Student: The target is a SEL1-like repeat protein from a Rhodospirillaceae bacterium: MAYNQGDYAIALENFMPLADIDTDYTQLRISENNPITTPLAQYYLFLMYCHGRGVDRDRVKAIEWLNKSRRGGNASAERANCK

The starting design is a 94-residue minibinder: SKLKKLMRKFAKRVLRASKKKGDEMSVEFAEIFLEMIDQILSSKSLSASSKRTQLKQLLIMMRAVLIAVTGGLSEEEEEEVEEIEEEIEEEDLS

Structure prediction before any mutation:
């Protein structure tokens, strides 16, 4: 049984605040500067949940993060899938 | 630029460590980090303040991936991170 590795737990702690940014895109458009890094952090979380790296594998959460990354324009996220 | 060189050097360190670990996910991200460094620095649409914020966020992600594949940072690697943090504040990103 693979347990969450402490190394990937640190990745989760650092990526989550970058990925879990305001979901109200109307107000973010007023500021005009959506961070380019947010869709990337969301894509990393997708991969973590899809493959169970540092977290228990969770396809539902993985797809939720993938969809957020796609809305932010991440090209890698558009072709990605979690089977 | 000095900042570009420092950040790309660290991203290449992440790439090498990811390849040594055999972690394909981290290899993909290290390659993305290299591309993102160049895209942020060359952007004509980002303000200097936005560039600093996103480069700091990118550094956080690179450090986290390096820890994930190696188990921790050496003193040299921590010094590299501190040097990059300092240069992000100092470089003229206008």
């Amino acid at each position: 049984m693979a347990y969450n590795q402490g190394d990937y737990a640190i990745a989760l702690e650092n990526f989550m605040p970058l990925a879990d940014i305001d979901t109200d895109y109307t107000q973010l458009r007023i500021s005009e500067n959506n961070p380019i890094t947010t869709p990337l952090a969301q894509y990393y979380l997708f991969l973590m949940y899809c493959h169970g790296r540092g977290v228990d594998r969770d396809r539902v959460k993985a797809i939720e993060w993938l969809n957020k990354s796609r809305r932010g324009g991440n090209a890698s996220a558009e072709r990605a899938n979690c089977k | 630029s000095k900042l570009k060189k420092l950040m790309r050097k660290f991203a290449k360190r992440v790439l090498r460590a990811s390849k040594k670990k055999g972690d394909e996910m981290s290899v993909e991200f290290a390659e993305i980090f290299l591309e993102m460094i160049d895209q942020i620095l060359s952007s004509k649409s980002l303000s200097a303040s936005s560039k600093r914020t996103q480069l700091k966020q990118l550094l956080i992600m690179m450090r986290a991936v390096l820890i994930a594949v190696t188990g921790g940072l050496s003193e040299e690697e921590e010094e590299e991170v501190e040097e990059i943090e300092e240069e992000i504040e100092e470089e003229d990103l206008s």

How does it sit on the target?

Tutor: Every structure and binding outcome we discuss is computed rather than measured. The binder uses helices 2 and 3. On helix 2, M25, F29, I32, F33 and M36 cover a largely hydrophobic patch around target I36, L40, Y43, Y44 and L47, while binder E28 hydrogen-bonds to target Y43. Helix 3 runs from Q54, beside target P35, through M61, nestled among target F15, L18, T37, L40 and A41, to A68, against target Y8. In a binder loop, D23 forms a salt bridge with target R53 and a hydrogen bond with target Y8.

Student: What happens with I60→R, I67→V and A68→G, all on helix 3?

Tutor: Predicted binding is essentially unchanged, so the starting design remains the baseline. R60 adds hydrogen bonds to target N14 and the backbone of target E13. However, the smaller V67 lets go of target I10, and G68 leaves target Y8. The gains and losses may cancel.

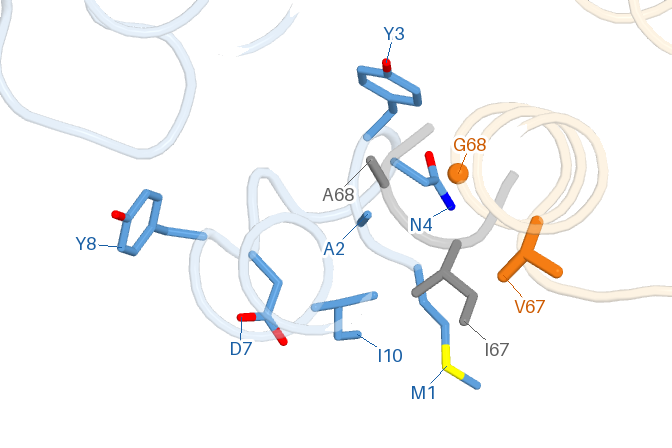
A68→G and I67→V near target Y3, Y8 and I10, with old side chains gray, new ones orange and target residues blue. The close-ups each come from a single predicted structure, whose polar contacts are dashed; the text follows the consensus of the predictions, so the two can differ.

Student: How about D23→W in the loop, with S50→Y and Q54→I on helix 3?

Tutor: This candidate is predicted to weaken binding greatly. Y50 gains contact with target I30, S31 and P35, but W23 gives up the salt bridge and hydrogen bond, and I54 cannot hydrogen-bond to the backbone of target I36. Those polar links may matter more than added bulk, though the edits' effects cannot be separated.

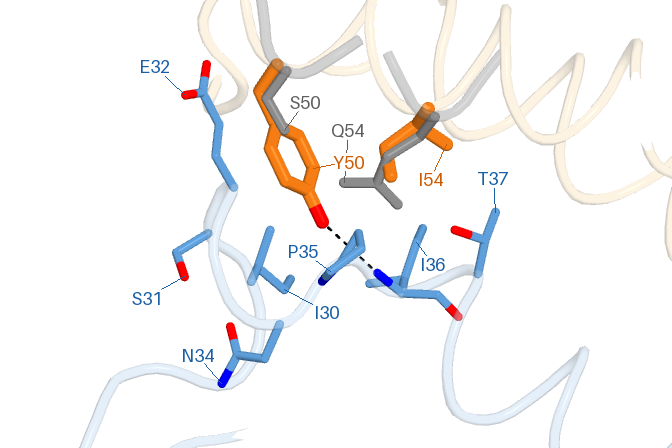
Q54→I and S50→Y beside target I30, S31, P35, I36 and T37.

Student: And D23→F, M25→F and A64→Y together?

Tutor: Binding is predicted to weaken sharply, and the binder has no reliable placement. Losing the charge at 23 or crowding the space around the small A64 could contribute, but there are no dependable contacts to check.

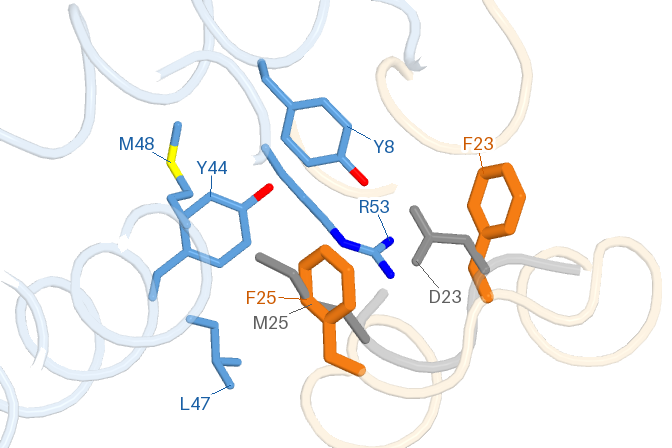
M25→F and D23→F with target Y8, Y44, L47 and R53.

Student: What does M25→A do alone?

Tutor: It is predicted to weaken binding. Methionine reaches from helix 2 to target Y44 and L47, whereas alanine retains only L47. Binder E28 gains a hydrogen bond to target S76, but that apparently does not replace the lost hydrophobic coverage.

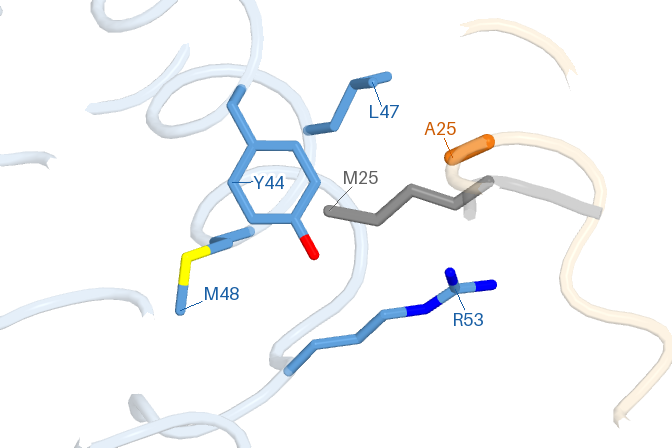
M25→A facing target Y44, L47, M48 and R53.

Student: What about Q57→E on helix 3?

Tutor: That edit is predicted to strengthen binding, and the candidate becomes the baseline. Like glutamine, glutamate rests against target L18 and T37 and hydrogen-bonds to T37. It adds negative charge with almost the same shape, but the unchanged contacts do not explain the gain.

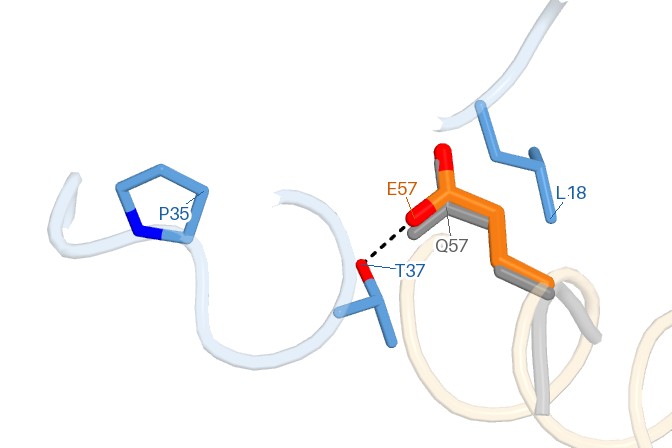
Q57→E beside target L18, P35 and T37.

Student: Suppose we add D23→L, F29→Y and A68→M.

Tutor: The prediction is much weaker binding, with no trustworthy arrangement of the complex. The edits remove the loop's partner for target R53, add a hydroxyl on helix 2 and lengthen a side chain on helix 3. This candidate cannot tell us which is responsible.

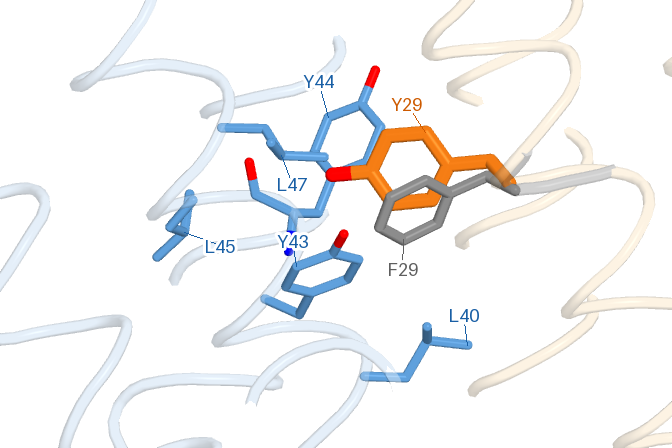
F29→Y, laid onto the earlier design's pose, among target L40, Y43, Y44 and L47.

Student: How do the loop edits S45→N and L46→M fare with A68→M?

Tutor: Together they are predicted to strengthen binding, so all three join E57 in the baseline. Position 45 still makes no lasting contact, and 46 still only grazes target N34 and I36. Where alanine met target Y8, M68 spreads across target D7, I10, A11 and Y44. Its long, flexible side chain plausibly drives the gain, although it is not tested alone. The gain comes despite losses elsewhere, including D23's hydrogen bond to target Y8.

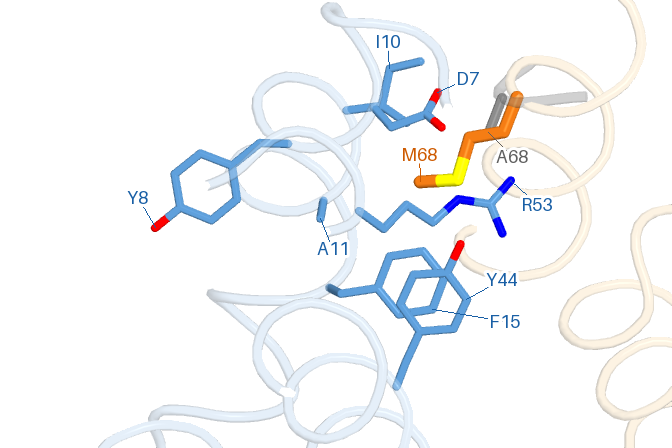
A68→M among target D7, Y8, I10, A11 and Y44.

Student: What follows from I32→E on helix 2?

Tutor: Weaker binding is predicted. The glutamate still touches target L40 and adds a hydrogen bond to target S76, while binder M68 loses target A11. A charge beside leucine probably costs more in lost hydration than the new bond repays.

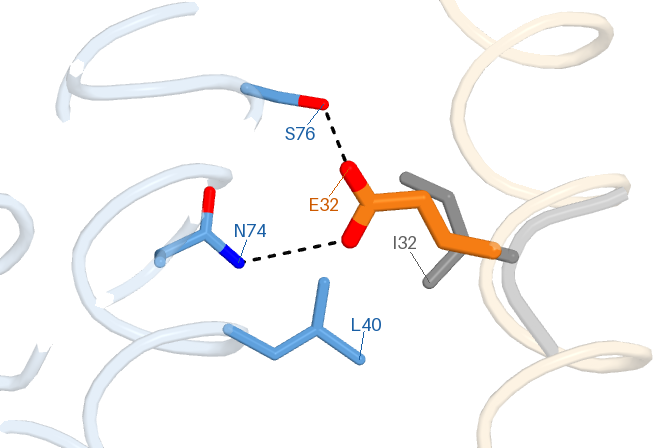
I32→E near target L40, N74 and S76.

Student: And E28→V, on the same helix?

Tutor: This is predicted to weaken binding severely. Glutamate lies against target Y43 and hydrogen-bonds to it, while the short, nonpolar valine makes no stable contact. As the only edit, it suggests that reaching this tyrosine with a polar partner matters.

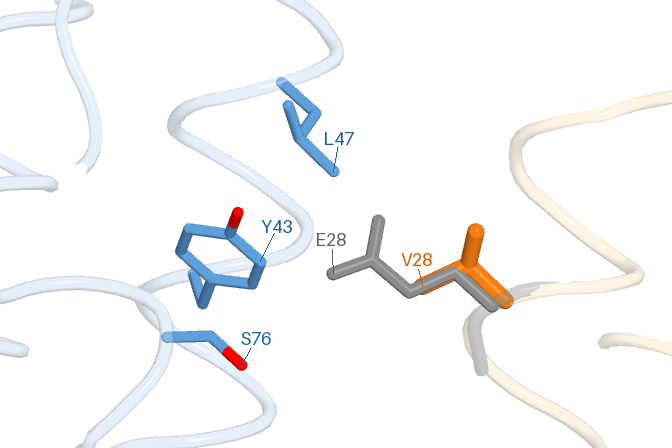
E28→V near target Y43, L47 and S76.

Student: What does F29→A do?

Tutor: It is predicted to weaken binding greatly too. The phenylalanine ring on helix 2 fits among target L40, Y43, Y44 and L47, and alanine keeps only Y44. That probably leaves the middle of the hydrophobic patch unfilled.

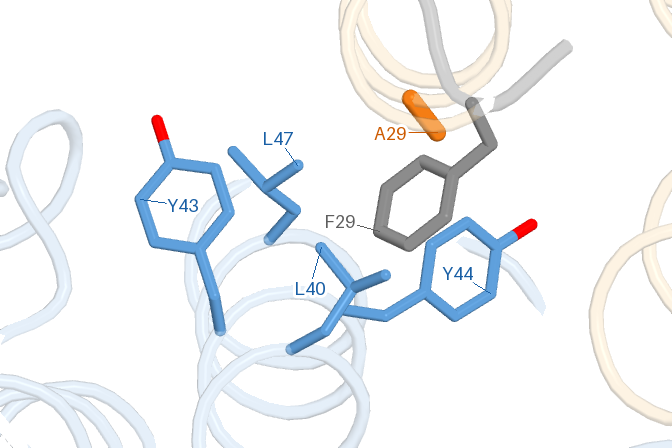
F29→A facing target L40, Y43, Y44 and L47.

Student: What about F29→Y by itself?

Tutor: Again, predicted binding weakens sharply. Tyrosine hydrogen-bonds to the backbone of target L40 and Y44 but loses target L47, and binder E28 loses its hold on target Y43. Accommodating the hydroxyl seems to disturb the surrounding fit, so new hydrogen bonds need not mean a better interface.

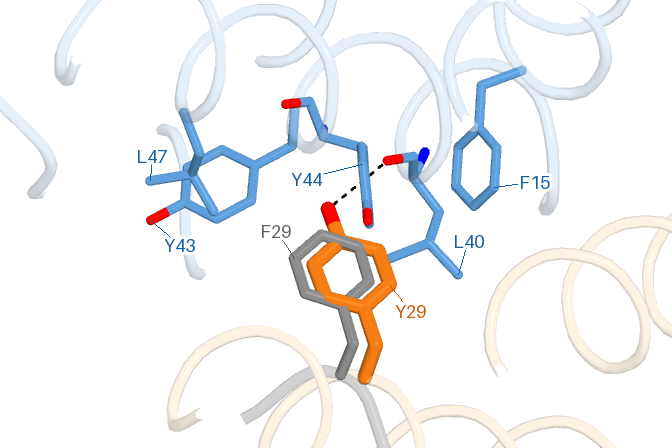
F29→Y among target F15, L40, Y43, Y44 and L47.

Student: Take I32→E and Q39→E on helix 2, with M68→A on helix 3.

Tutor: The combination is predicted to weaken binding substantially. Binder E32 again bonds to target S76, and E39 settles against target I36. But A68 trades methionine's broad contact for target Y8, and binder F29 loses target L40 and Y43. The drop exceeds that of I32→E alone, which fits a useful role for M68.

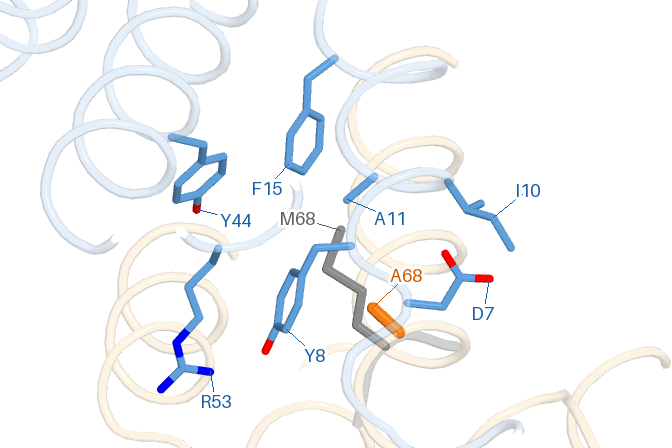
M68→A near target D7, Y8, I10, A11 and Y44.

Student: And Q39→E on its own?

Tutor: Predicted binding stays about level, and the baseline keeps Q39. Either side chain merely brushes target I36. This suggests that the previous candidate's loss owes more to its other edits.

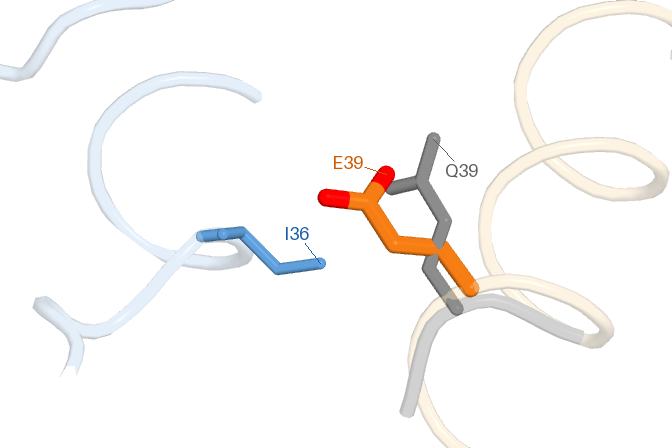
Q39→E beside target I36.

Student: How about M25→L and F33→V on helix 2, plus V65→Y on helix 3?

Tutor: They are predicted to weaken binding markedly, leaving the binder's position uncertain. In the baseline, M25 meets target Y44, L47 and R53, F33 meets target L40, and V65 skims target F15 and Y44. Less reach at 25 and 33, or crowding at 65, might spoil the fit, but no reliable contacts confirm this.

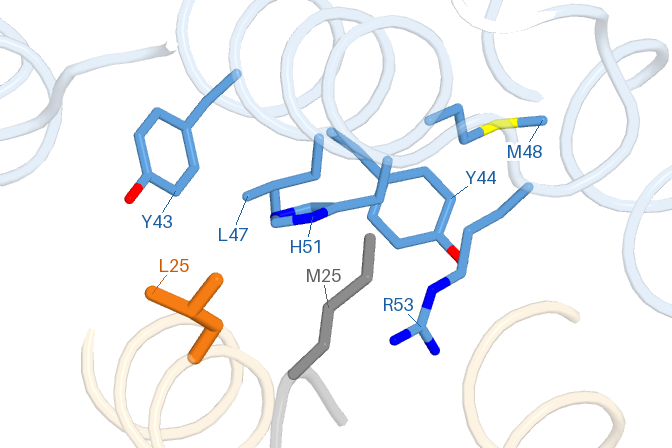
M25→L with target Y44, L47, M48 and R53.

Student: What comes of D23→S, F29→N and S50→E?

Tutor: Far weaker binding is predicted, and the binder shifts. S23 loses the salt bridge to target R53. N29 hydrogen-bonds to target N74 and S76 but gives up target L47. Binder E50 loses serine's contact with target E32, perhaps because like charges repel. Each could contribute, as could the loss of E28's bond to target Y43.

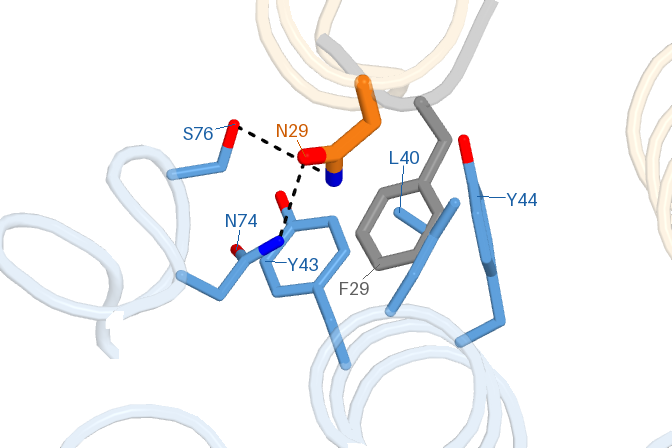
F29→N, with the old binder laid onto the new pose, near target L40, Y43, Y44, N74 and S76.

Student: And F29→H and M36→R on helix 2, with M46→L in the loop?

Tutor: This candidate is predicted to weaken binding, and it also sits differently. H29 hydrogen-bonds to target Y44 and S76 but misses target L47. R36 keeps target I36 while losing target L40, L46 has no lasting contact, and D23's salt bridge breaks. Polar side chains again seem a poor match for this patch, though no edit is isolated.

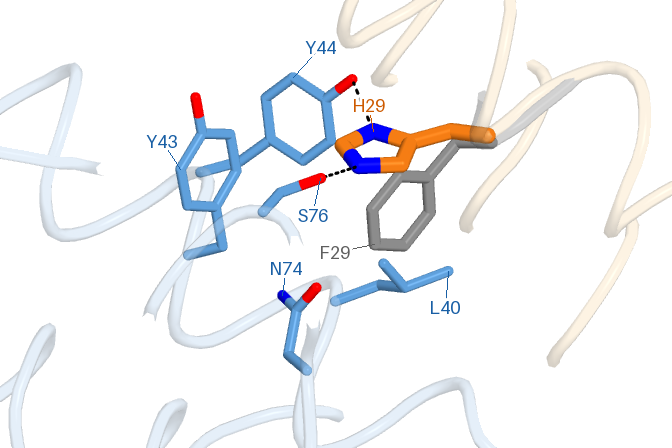
F29→H, with the old binder laid onto the new pose, near target L40, Y43, Y44 and S76.

Student: What about S50→R, A64→M and M68→Q along helix 3?

Tutor: Binding is predicted to weaken greatly. R50 exchanges contact with target E32 for a hydrogen bond to the backbone of target N34. M64 meets target N14 and F15 just as alanine does, while Q68 touches target D7 and Y8 but loses I10, A11 and Y44. Binder E57 and I60 also lose contacts. Bulk at 64 may push the helix away, and an amide may suit 68 less than methionine's nonpolar tip.

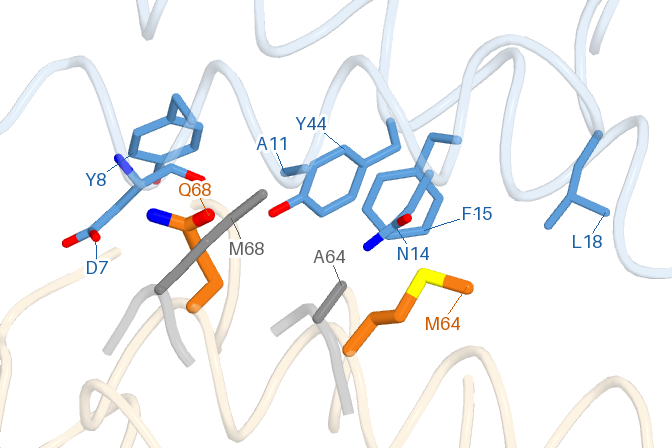
M68→Q and A64→M near target D7, Y8, N14, F15 and Y44.

Student: Which design is best overall?

Tutor: The baseline carrying Q57→E, S45→N, L46→M and A68→M. It is predicted to bind far more strongly than the start, with a confidently modelled interface. Its sequence is: SKLKKLMRKFAKRVLRASKKKGDEMSVEFAEIFLEMIDQILSSKNMSASSKRTQLKELLIMMRAVLIMVTGGLSEEEEEEVEEIEEEIEEEDLS

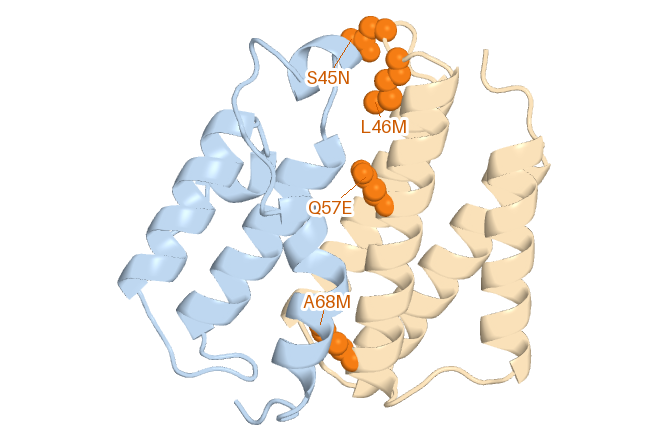
The final complex, with the target pale blue, the binder pale orange and side chains that differ from the start as orange spheres.

Student: So what does this target want from a binder?

Tutor: On helix 2, the predictions favor phenylalanine at 29 among target L40, Y43, Y44 and L47, flanked by a long nonpolar side chain at 25 and a hydrophobic one at 32. They also favor glutamate at 28, bonded to target Y43.

On helix 3, they favor glutamate at 57 beside target T37 and, on evidence from combined edits, methionine at 68 and a small residue at 64. Binder M61 makes broad contact, though no candidate tests it. D23's salt bridge to target R53 looks worth keeping, but D23 never changes alone.

The predictions argue against trimming 25 or 29 to alanine, putting valine at 28, or adding polar groups at 29 or 32, even when those groups form new hydrogen bonds.